The target is UDP-glucose 4-epimerase from Planctomycetota.

Target sequence: MRDVVLVTGGAGFVGTWVLRELLARGVSAVALDVAANPDRWRRVLGPRAADVPFVAASLLDHDALRRTCDEHRVTHFVHLAAVLTPACQADPCAGAAVNVLGGVTLFEEARRVNARGLSYASSLAVFGPQPDDPPPFLYGAFKKALEQVAEQYWRHFGVRSLGVRPHVVYGPERDGGLTAGPSLAARAAARGEPFAVGYTGTAGYDYVEDVARAFVRAALETPPGAAVVDLLSEPATTEELLALVRAEVPGAALSAAGPVLPVNRPPHPSPIEAVFADWQATPLAEGVRRTVAFYRARGVGPPD

Starting minibinder: SDEEIDELLEQFLEQYRPMLKQYIRYNHGDEDVEEKLEEFLEEHYSPLKQAMRYIVGRGRDPQRLLLYFID

This is the structural model for those sequences.
């Protein structure tokens, strides 16, 4: 029986790169998301986009999820589908339905098919600003609930999982949230356009190919248990990151101004290296170089 | 009070309006940014106000409301 990985959220930023990683490994993948993104898939997957079945469905449609698992003989899960903080705060019941009930539904399917592995996206949003503080918003509370659901599915039903908490994910195709600024600056530089990032200060940056590799490896090599790991890559200031973009595109019209973002950090790190001792992150300079190269290769670079 | 929270939220929205426009551009594209921002704020004013009340009720800096928009 061949490995078949169901990727929920497969039309999203990280999800598309997860699919690319699976294809590069020769692992069959099926994507499930509420809507396709054919343009993103073409840009990231190229002609291999045709090799990935896409299922347009909500996690709330349990019958669609079940049919997908049966028709494709799904053996592993990468669970990325979620709604983010603004949607959860504006409509808590809809947010809980997707993020909590949808998560439980995904774990029930993993149980039903005797999944050999499962990774899921948690978040630094589970942490408050002080040790032992609760999550500041419902999104983080729902992700914390998902971590607890995962623990109970292991304890009572033997469903193994590995949760992954990325920091600021950067790279080609990142287009949402305030921390998208540096990725969009790299895109603008490659296109010969000015860009201003609206925040300063230090953040931890995870390159999207590393994030994809983490989710794929966590699914394909899921250890017994329901551990959750932090993916805390290279810290940098916004200006340091922009300097790396300028190293790739001399003369790029980039700036950073504005507040230091109040991002949370785990009070007690649980690094991915504790589970995967040979884990290596892409250095920030190399991740930035690849991001600029991606955009130059796929269209309009600087006119010089 | 409720009026004080409204004042803090309005100050936040004015102070960070350029960042909120960037958020709209990143999530919803470059066209009609002012209109899209006002639509977003109409939908999100109540939850933003509740979040502001929570933050200041915990003795925290109103700037922490930026966490609403991080991802």
């Amino acid at each position: 029986m061949r490995d078949v990985v169901l990727v929920t959220g497969g039309a999203g930023f990280v999800g598309t790169w997860v699919l690319r990683e699976l294809l590069a490994r020769g692992v069959s993948a099926v994507a499930l998301d509420v809507a396709a993104n054919p343009d993103r898939w073409r840009r990231v997957l190229g002609p291999r986009a045709a090799d990935v079945p896409f299922v347009a469905a909500s996690l709330l449609d349990h019958d669609a999820l079940r049919r997908t698992c049966d028709e494709h003989r799904v053996t592993h899960f990468v669970h990325l589908a979620a709604v983010l903080t603004p949607a959860c705060q504006a409509d808590p019941c809809a947010g809980a339905a997707v993020n909590v009930l949808g998560g439980v539904t995904l774990f029930e399917e993993a149980r039903r098919v005797n999944a050999r592995g499962l990774s899921y996206a948690s978040s630094l949003a589970v942490f408050g600003p002080q040790p032992d503080d609760p999550p500041p918003f419902l999104y983080g509370a729902f992700k914390k609930a998902l971590e607890q659901v995962a623990e109970q599915y292991w304890r009572h039903f033997g469903v193994r999982s590995l949760g992954v908490r990325p920091h600021v994910v950067y790279g080609p195709e990142r287009d949402g949230g305030l921390t998208a600024g540096p990725s969009l600056a790299a895109r603008a530089a490659a296109r010969g356009e000015p860009f201003a990032v609206g925040y300063t200060g230090t953040a931890g940056y995870d390159y999207v190919e590393d994030v994809a590799r983490a989710f794929v490896r966590a699914a394909l090599e899921t250890p017994p248990g329901a551990a959750v790991v932090d993916l805390l890559s290279e810290p940098a200031t916004t200006e340091e990151l922009l300097a790396l973009v300028r190293a790739e595109v001399p003369g790029a019209a980039l700036s950073a101004a504005g507040p230091v973002l109040p991002v949370n950090r785990p009070p007690h790190p649980s690094p991915i290296e504790a589970v995967f001792a040979d884990w290596q992150a892409t250095p920030l300079a190399e991740g930035v170089r690849r991001t600029v190269a991606f955009y130059r290769a796929r269209g309009v670079g600087p006119p010089d | 009070s409720d009026e004080e929270i409204d004042e803090l939220l309005e100050q936040f929205l004015e102070q960070y309006r350029p960042m909120l426009k960037q958020y709209i551009r990143y999530n919803h594209g470059d066209e009609d940014v002012e209109e899209k921002l006002e639509e977003f704020l109409e939908e999100h004013y109540s939850p933003l106000k509740q979040a502001m009340r929570y933050i200041v009720g915990r003795g925290r800096d109103p700037q922490r409301l930026l966490l609403y928009f991080i991802d």

Every structure and binding outcome described here was computed, not measured.

Round 1 introduced M19L, Q63I, Y68F and D71N into the binder, and predicted binding improved. In helix 1, L19 kept methionine's contacts with target L178 and P259 and added G198. In helix 3, I63 settled against target P259, while F68 covered the same T85, P86, Q89 and F137 patch as tyrosine, suggesting the hydroxyl was dispensable. The terminal N71 traded a backbone hydrogen bond with target G177 for bonds to T85 and packing on Y139. All four substitutions entered the template, the design on which the following round was built.

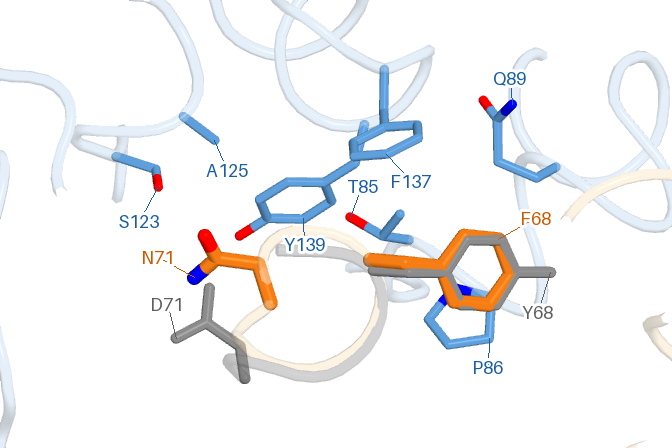
Y68F and D71N near target T85, P86, F137 and Y139, with old side chains gray, new ones orange and target residues blue. Throughout, dashed lines are the polar contacts of just the one model drawn; only those that persist from model to model count as bonds in the text.

Round 2 tried L19V, L65P, L66F and F69N, which were predicted to be severely damaging. No reliable complex emerged. Binder L19, L66 and F69 had all rested on target L178, so that nonpolar cluster may have been disrupted. Proline, lacking a backbone NH, could also have distorted helix 3.

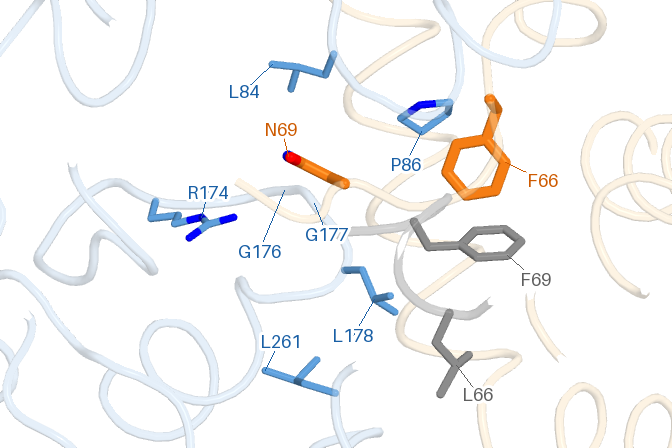
F69N and L66F beside target G177, L178 and L261.

With Y16W, L19Y, I70V and N71Y in round 3, the modelled interaction became much weaker. Binder W16 and Y19 both reached target G258, but Y19 and the shorter V70 lost L178, as did the unchanged binder L66. Y71 added packing on target A125. The new aromatic contacts apparently could not make up for the loss around target L178, and the template stood.

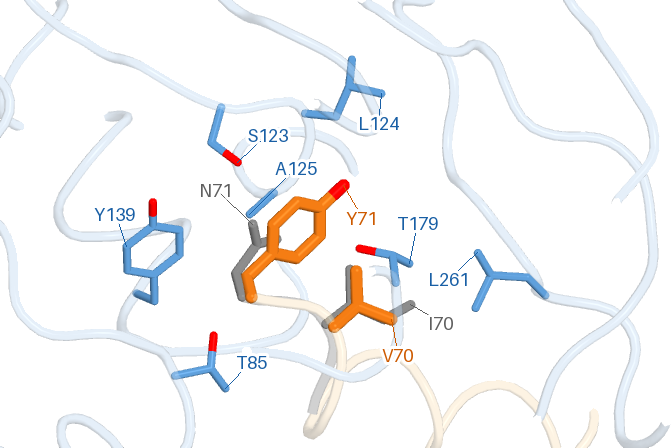
N71Y and I70V with target T85, A125, Y139 and T179.

Round 4 combined Y26W, R60Y, L67Q and N71D, and predicted binding was reduced. Binder W26 found no partners beyond tyrosine's target A180, G181, L184 and F195. Y60 replaced a salt bridge to target D133 with a hydrogen bond, Q67 gave up target F137 for hydrogen bonds to P262 and N264, and D71 lost its bonds to target T85. The set was dropped with no single cause evident.

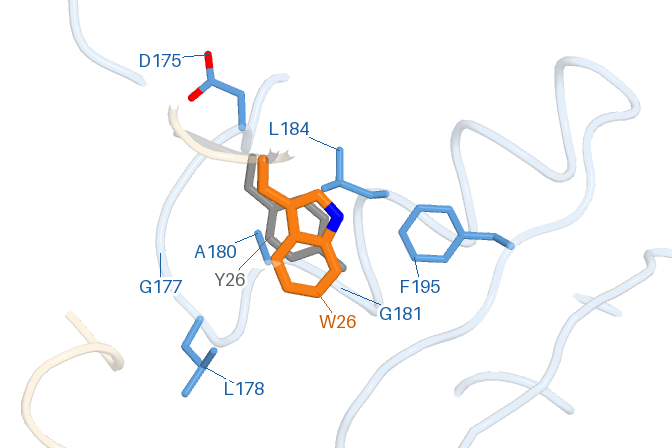
Y26W facing target A180, G181, L184 and F195.

H44Y, I55F, R64Y and L67Q, in round 5, were predicted to be advantageous. In helix 2, binder Y44 extended histidine's contact with target P86 to A90, and F55 reached target P136 and F137, where isoleucine had made no lasting contact. Y64 still lay against target P129 and P262 but lost arginine's hydrogen bond to N264. Q67 bonded to that target residue instead, and to the P262 backbone. Aromatic faces pack well on proline rings, which plausibly helped. All four were carried forward.

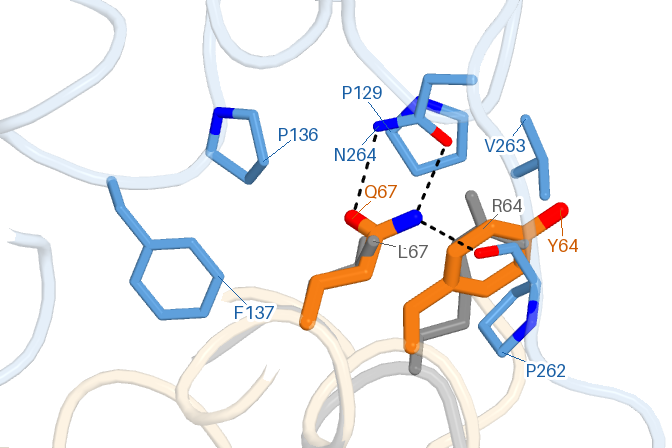
L67Q and R64Y near target P129, P262 and N264.

Round 6 made only Y26N, which was expected to enhance affinity. The tyrosine in helix 1 had spread across target L178, A180, G181, L184 and F195. Asparagine retained just L184 of these but hydrogen-bonded to the backbone of target G177. A small amide probably suits this exposed loop backbone better than a bulky ring does, which would also fit the earlier tryptophan result. N26 joined the template.

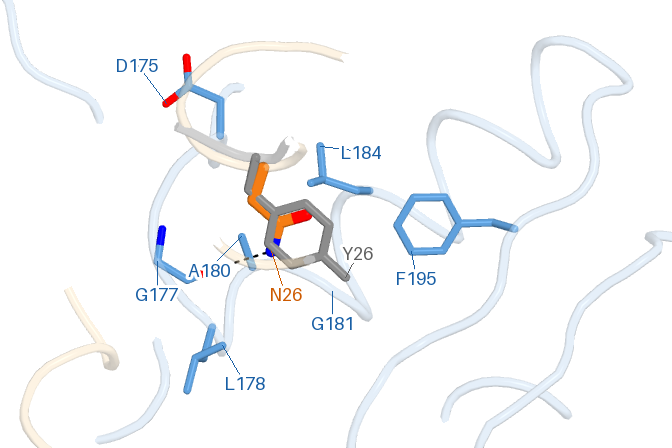
Y26N alongside target G177, L184 and F195.

In round 7, Y23V, I63Y, Y64N and F68E sharply reduced predicted binding. The binder shifted position. Its V23 lost target L178, Y63 stayed on target P262, and N64 left target P129 and only grazed P262. E68 kept target F137 and gained A125 but abandoned T85, P86 and Q89. Binder N26 and N27 also lost their bonds to target G177. Removing these aromatic rings probably loosened the whole arrangement, and the variant was discarded.

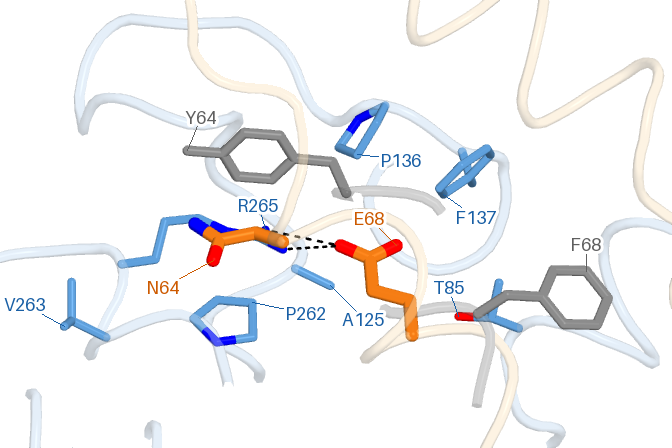
F68E and Y64N with target A125, F137 and P262.

L19F, A51F and Q67E followed in round 8 and were predicted to be strongly deleterious. The binder could not be placed with confidence. Phenylalanine may have been too large where binder L19 met target L178 and P259, or where binder A51 met target F137. Glutamate also cannot normally donate a hydrogen bond to the target P262 carbonyl, as glutamine can. None was kept.

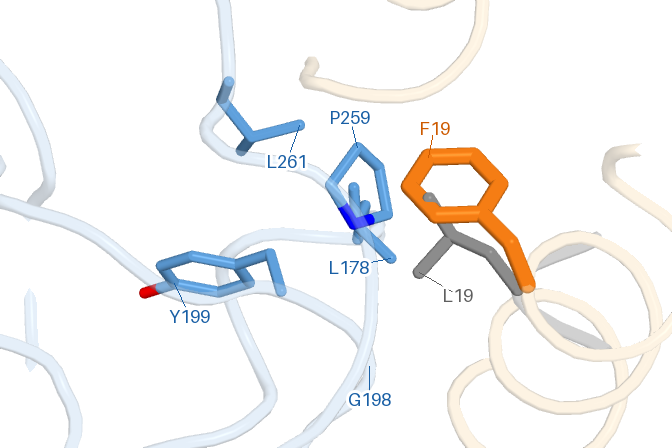
L19F among target L178, G198 and P259.

Round 9 brought Y16V, Y23W, R60L and F68L, and the modelled interaction weakened greatly. Binder V16 no longer reached target P259, and L68 lost target T85 and P86, although W23 picked up P86. L60 touched target P129 but forfeited arginine's polar links to Q130 and D133. Lost packing and lost polar contacts could both have contributed, and the template was retained.

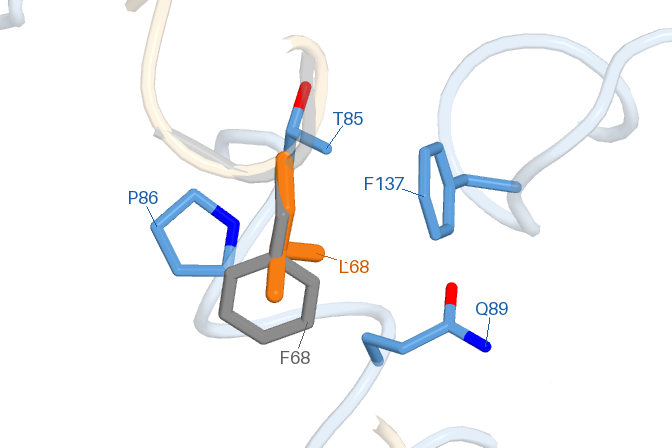
F68L over target T85, P86, Q89 and F137.

Y23S, N26L, Y44G and F69L, tested in round 10, were expected to reduce affinity drastically. There was no dependable pose to inspect. The substitutions removed the binder rings that had lain on target L178 and P86, along with the N26 amide that bonded to target G177. Glycine may also have destabilized helix 2. This set was rejected.

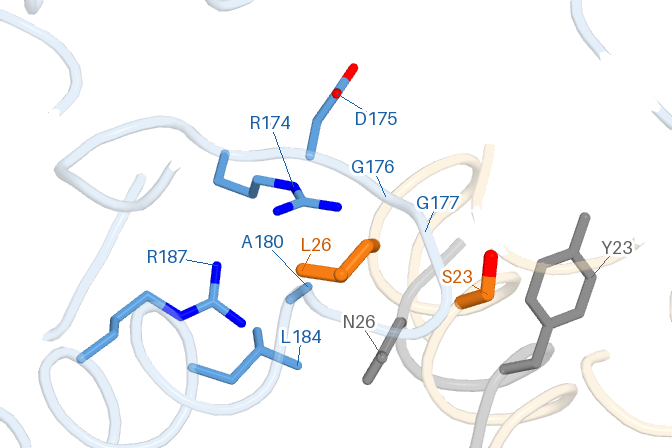
N26L and Y23S near target G176, G177 and L184.

Round 11 combined R25E, R60Y and I70M, and predicted binding improved. Binder position 25 made no persistent target contact before or after. Y60, in the loop preceding helix 3, exchanged arginine's target Q130 contacts and D133 salt bridge for packing on P129 and a hydrogen bond to D133. M70 moved its packing from target T179 to L178 and lost a backbone hydrogen bond. The contacts do not clearly explain the gain, but all three were adopted. R60Y and L67Q had now each appeared in a favorable set, so neither was inherently harmful in round 4.

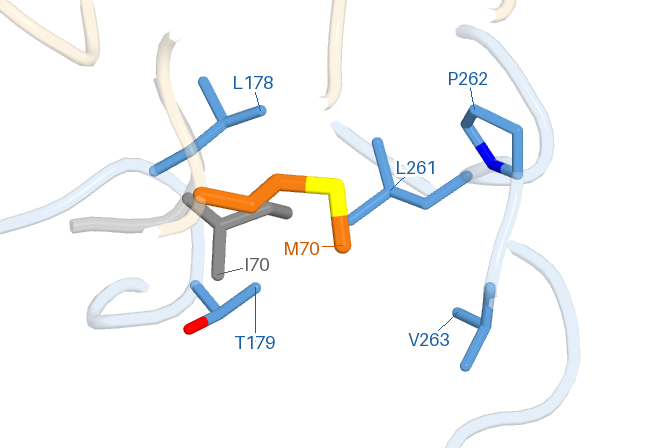
I70M next to target L178 and T179.

The lone reversion N71D in round 12 left predicted binding essentially unchanged. Binder N71 had hydrogen-bonded to target T85 and S123 and leaned on Y139, whereas aspartate made a backbone bond to target G177. The binder's tail seemingly had two comparable arrangements, which cautions against crediting D71N for round 1. The template kept asparagine.

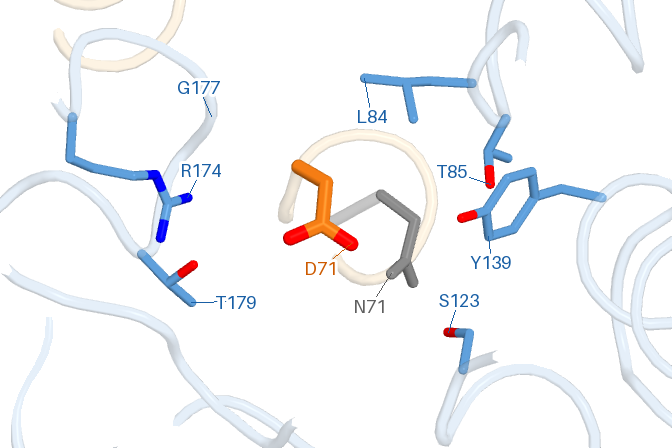
N71D among target T85, S123, Y139 and G177.

In round 13, Y60Q, Q67Y and M70T made the modelled interaction weaker. Binder Q60 still bonded to target D133 but lost P129, and T70 swapped packing on target L178 for a backbone bond to T179. Y67 gained packing on target P129, P136, F137 and P262 and kept the P262 hydrogen bond, but lost the one to N264. Its broader footprint apparently did not offset the losses, so the set was left behind.

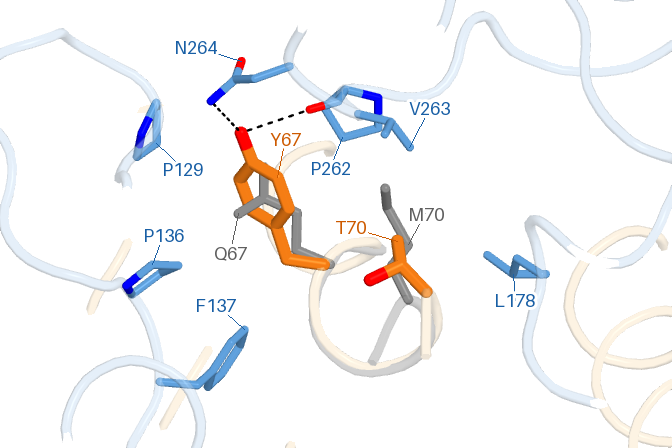
Q67Y and M70T with target F137, L178, P262 and N264.

Round 14 applied Q22A, N27H, Q67L and F68Q, predicted to be highly damaging. No credible binding mode was found. Binder Q22, N27 and Q67 had bonded to the target backbone at A196 and G198, at G177 and at P262, respectively. Replacing these amides together with the F68 ring probably removed too many anchors, and the template stayed.

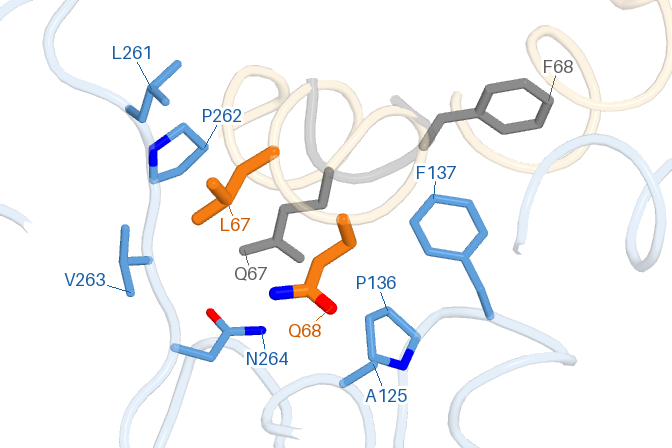
F68Q and Q67L, laid onto the template's pose, near target F137, P262 and N264.

E43K, alone in round 15, was predicted to be neutral. Neither side chain at this helix 2 position engaged the target consistently, which likely explains why reversing the charge mattered so little. It was not carried forward.

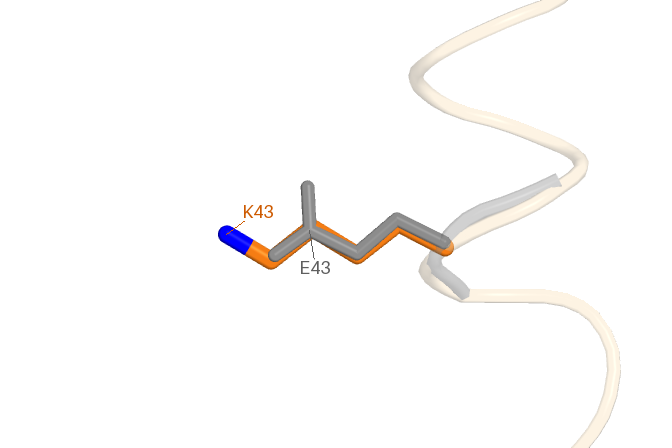
E43K, with no target residue close enough to be drawn.

Round 16 tested N26V, N27Q, Q67M and F68L, and predicted binding was reduced. Binder V26 touched target D175, G176 and L184 but lost the G177 hydrogen bond, while Q27 preserved its own. M67 gave up the bonds to target P262 and N264 for glancing contacts. L68 kept phenylalanine's partners this time, so the missing amides at binder positions 26 and 67 seem the likelier cause. The template was unchanged.

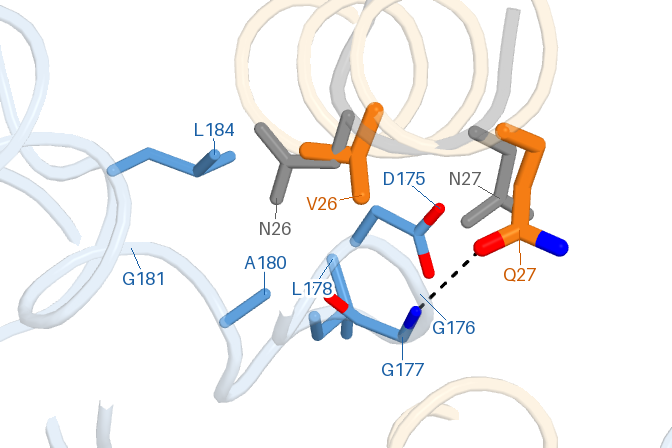
N26V and N27Q beside target D175, G176, G177 and L184.

The best design was the round 11 template, with predicted binding far better than the starting design's and a confidently modelled interface. It carried M19L, R25E, Y26N, H44Y, I55F, R60Y, Q63I, R64Y, L67Q, Y68F, I70M and D71N.

Final sequence: SDEEIDELLEQFLEQYRPLLKQYIENNHGDEDVEEKLEEFLEEYYSPLKQAMRYFVGRGYDPIYLLQFFMN

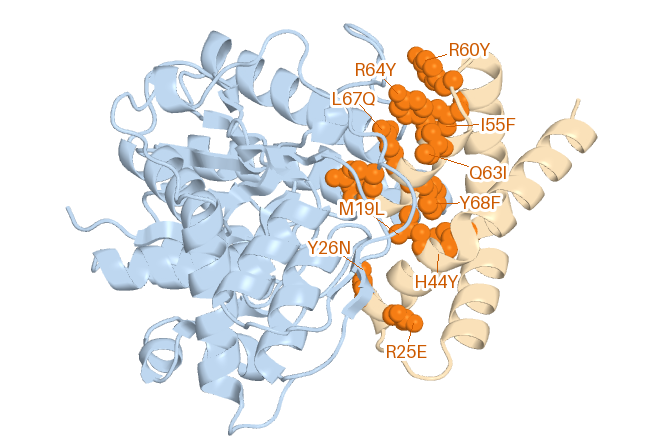
The final complex, with the target pale blue, the binder pale orange and side chains that differ from the start as orange spheres.

Against this target, the predictions favor nonpolar packing framed by amide hydrogen bonds. Target L178 was covered by binder L19, Y23, F69 and M70. The target's prolines were well matched by binder aromatics: Y44 and F68 on P86, F55 on P136, Y60 and Y64 on P129, and Y16 on P259, with F55 and F68 also covering target F137. Exposed target backbone suited binder Q22, N26, N27 and Q67, and target D133 paired with binder R58 and Y60. Only Y26N was shown to be beneficial on its own, so the other preferences are inferred from combined substitutions and retained contacts.

The predictions argue against bulky rings at binder positions 19 and 26, nonpolar replacements for the amides, shrinking the interface aromatics, and putting proline or glycine inside the helices. They leave room for either charge at binder position 43, and for asparagine or aspartate at 71.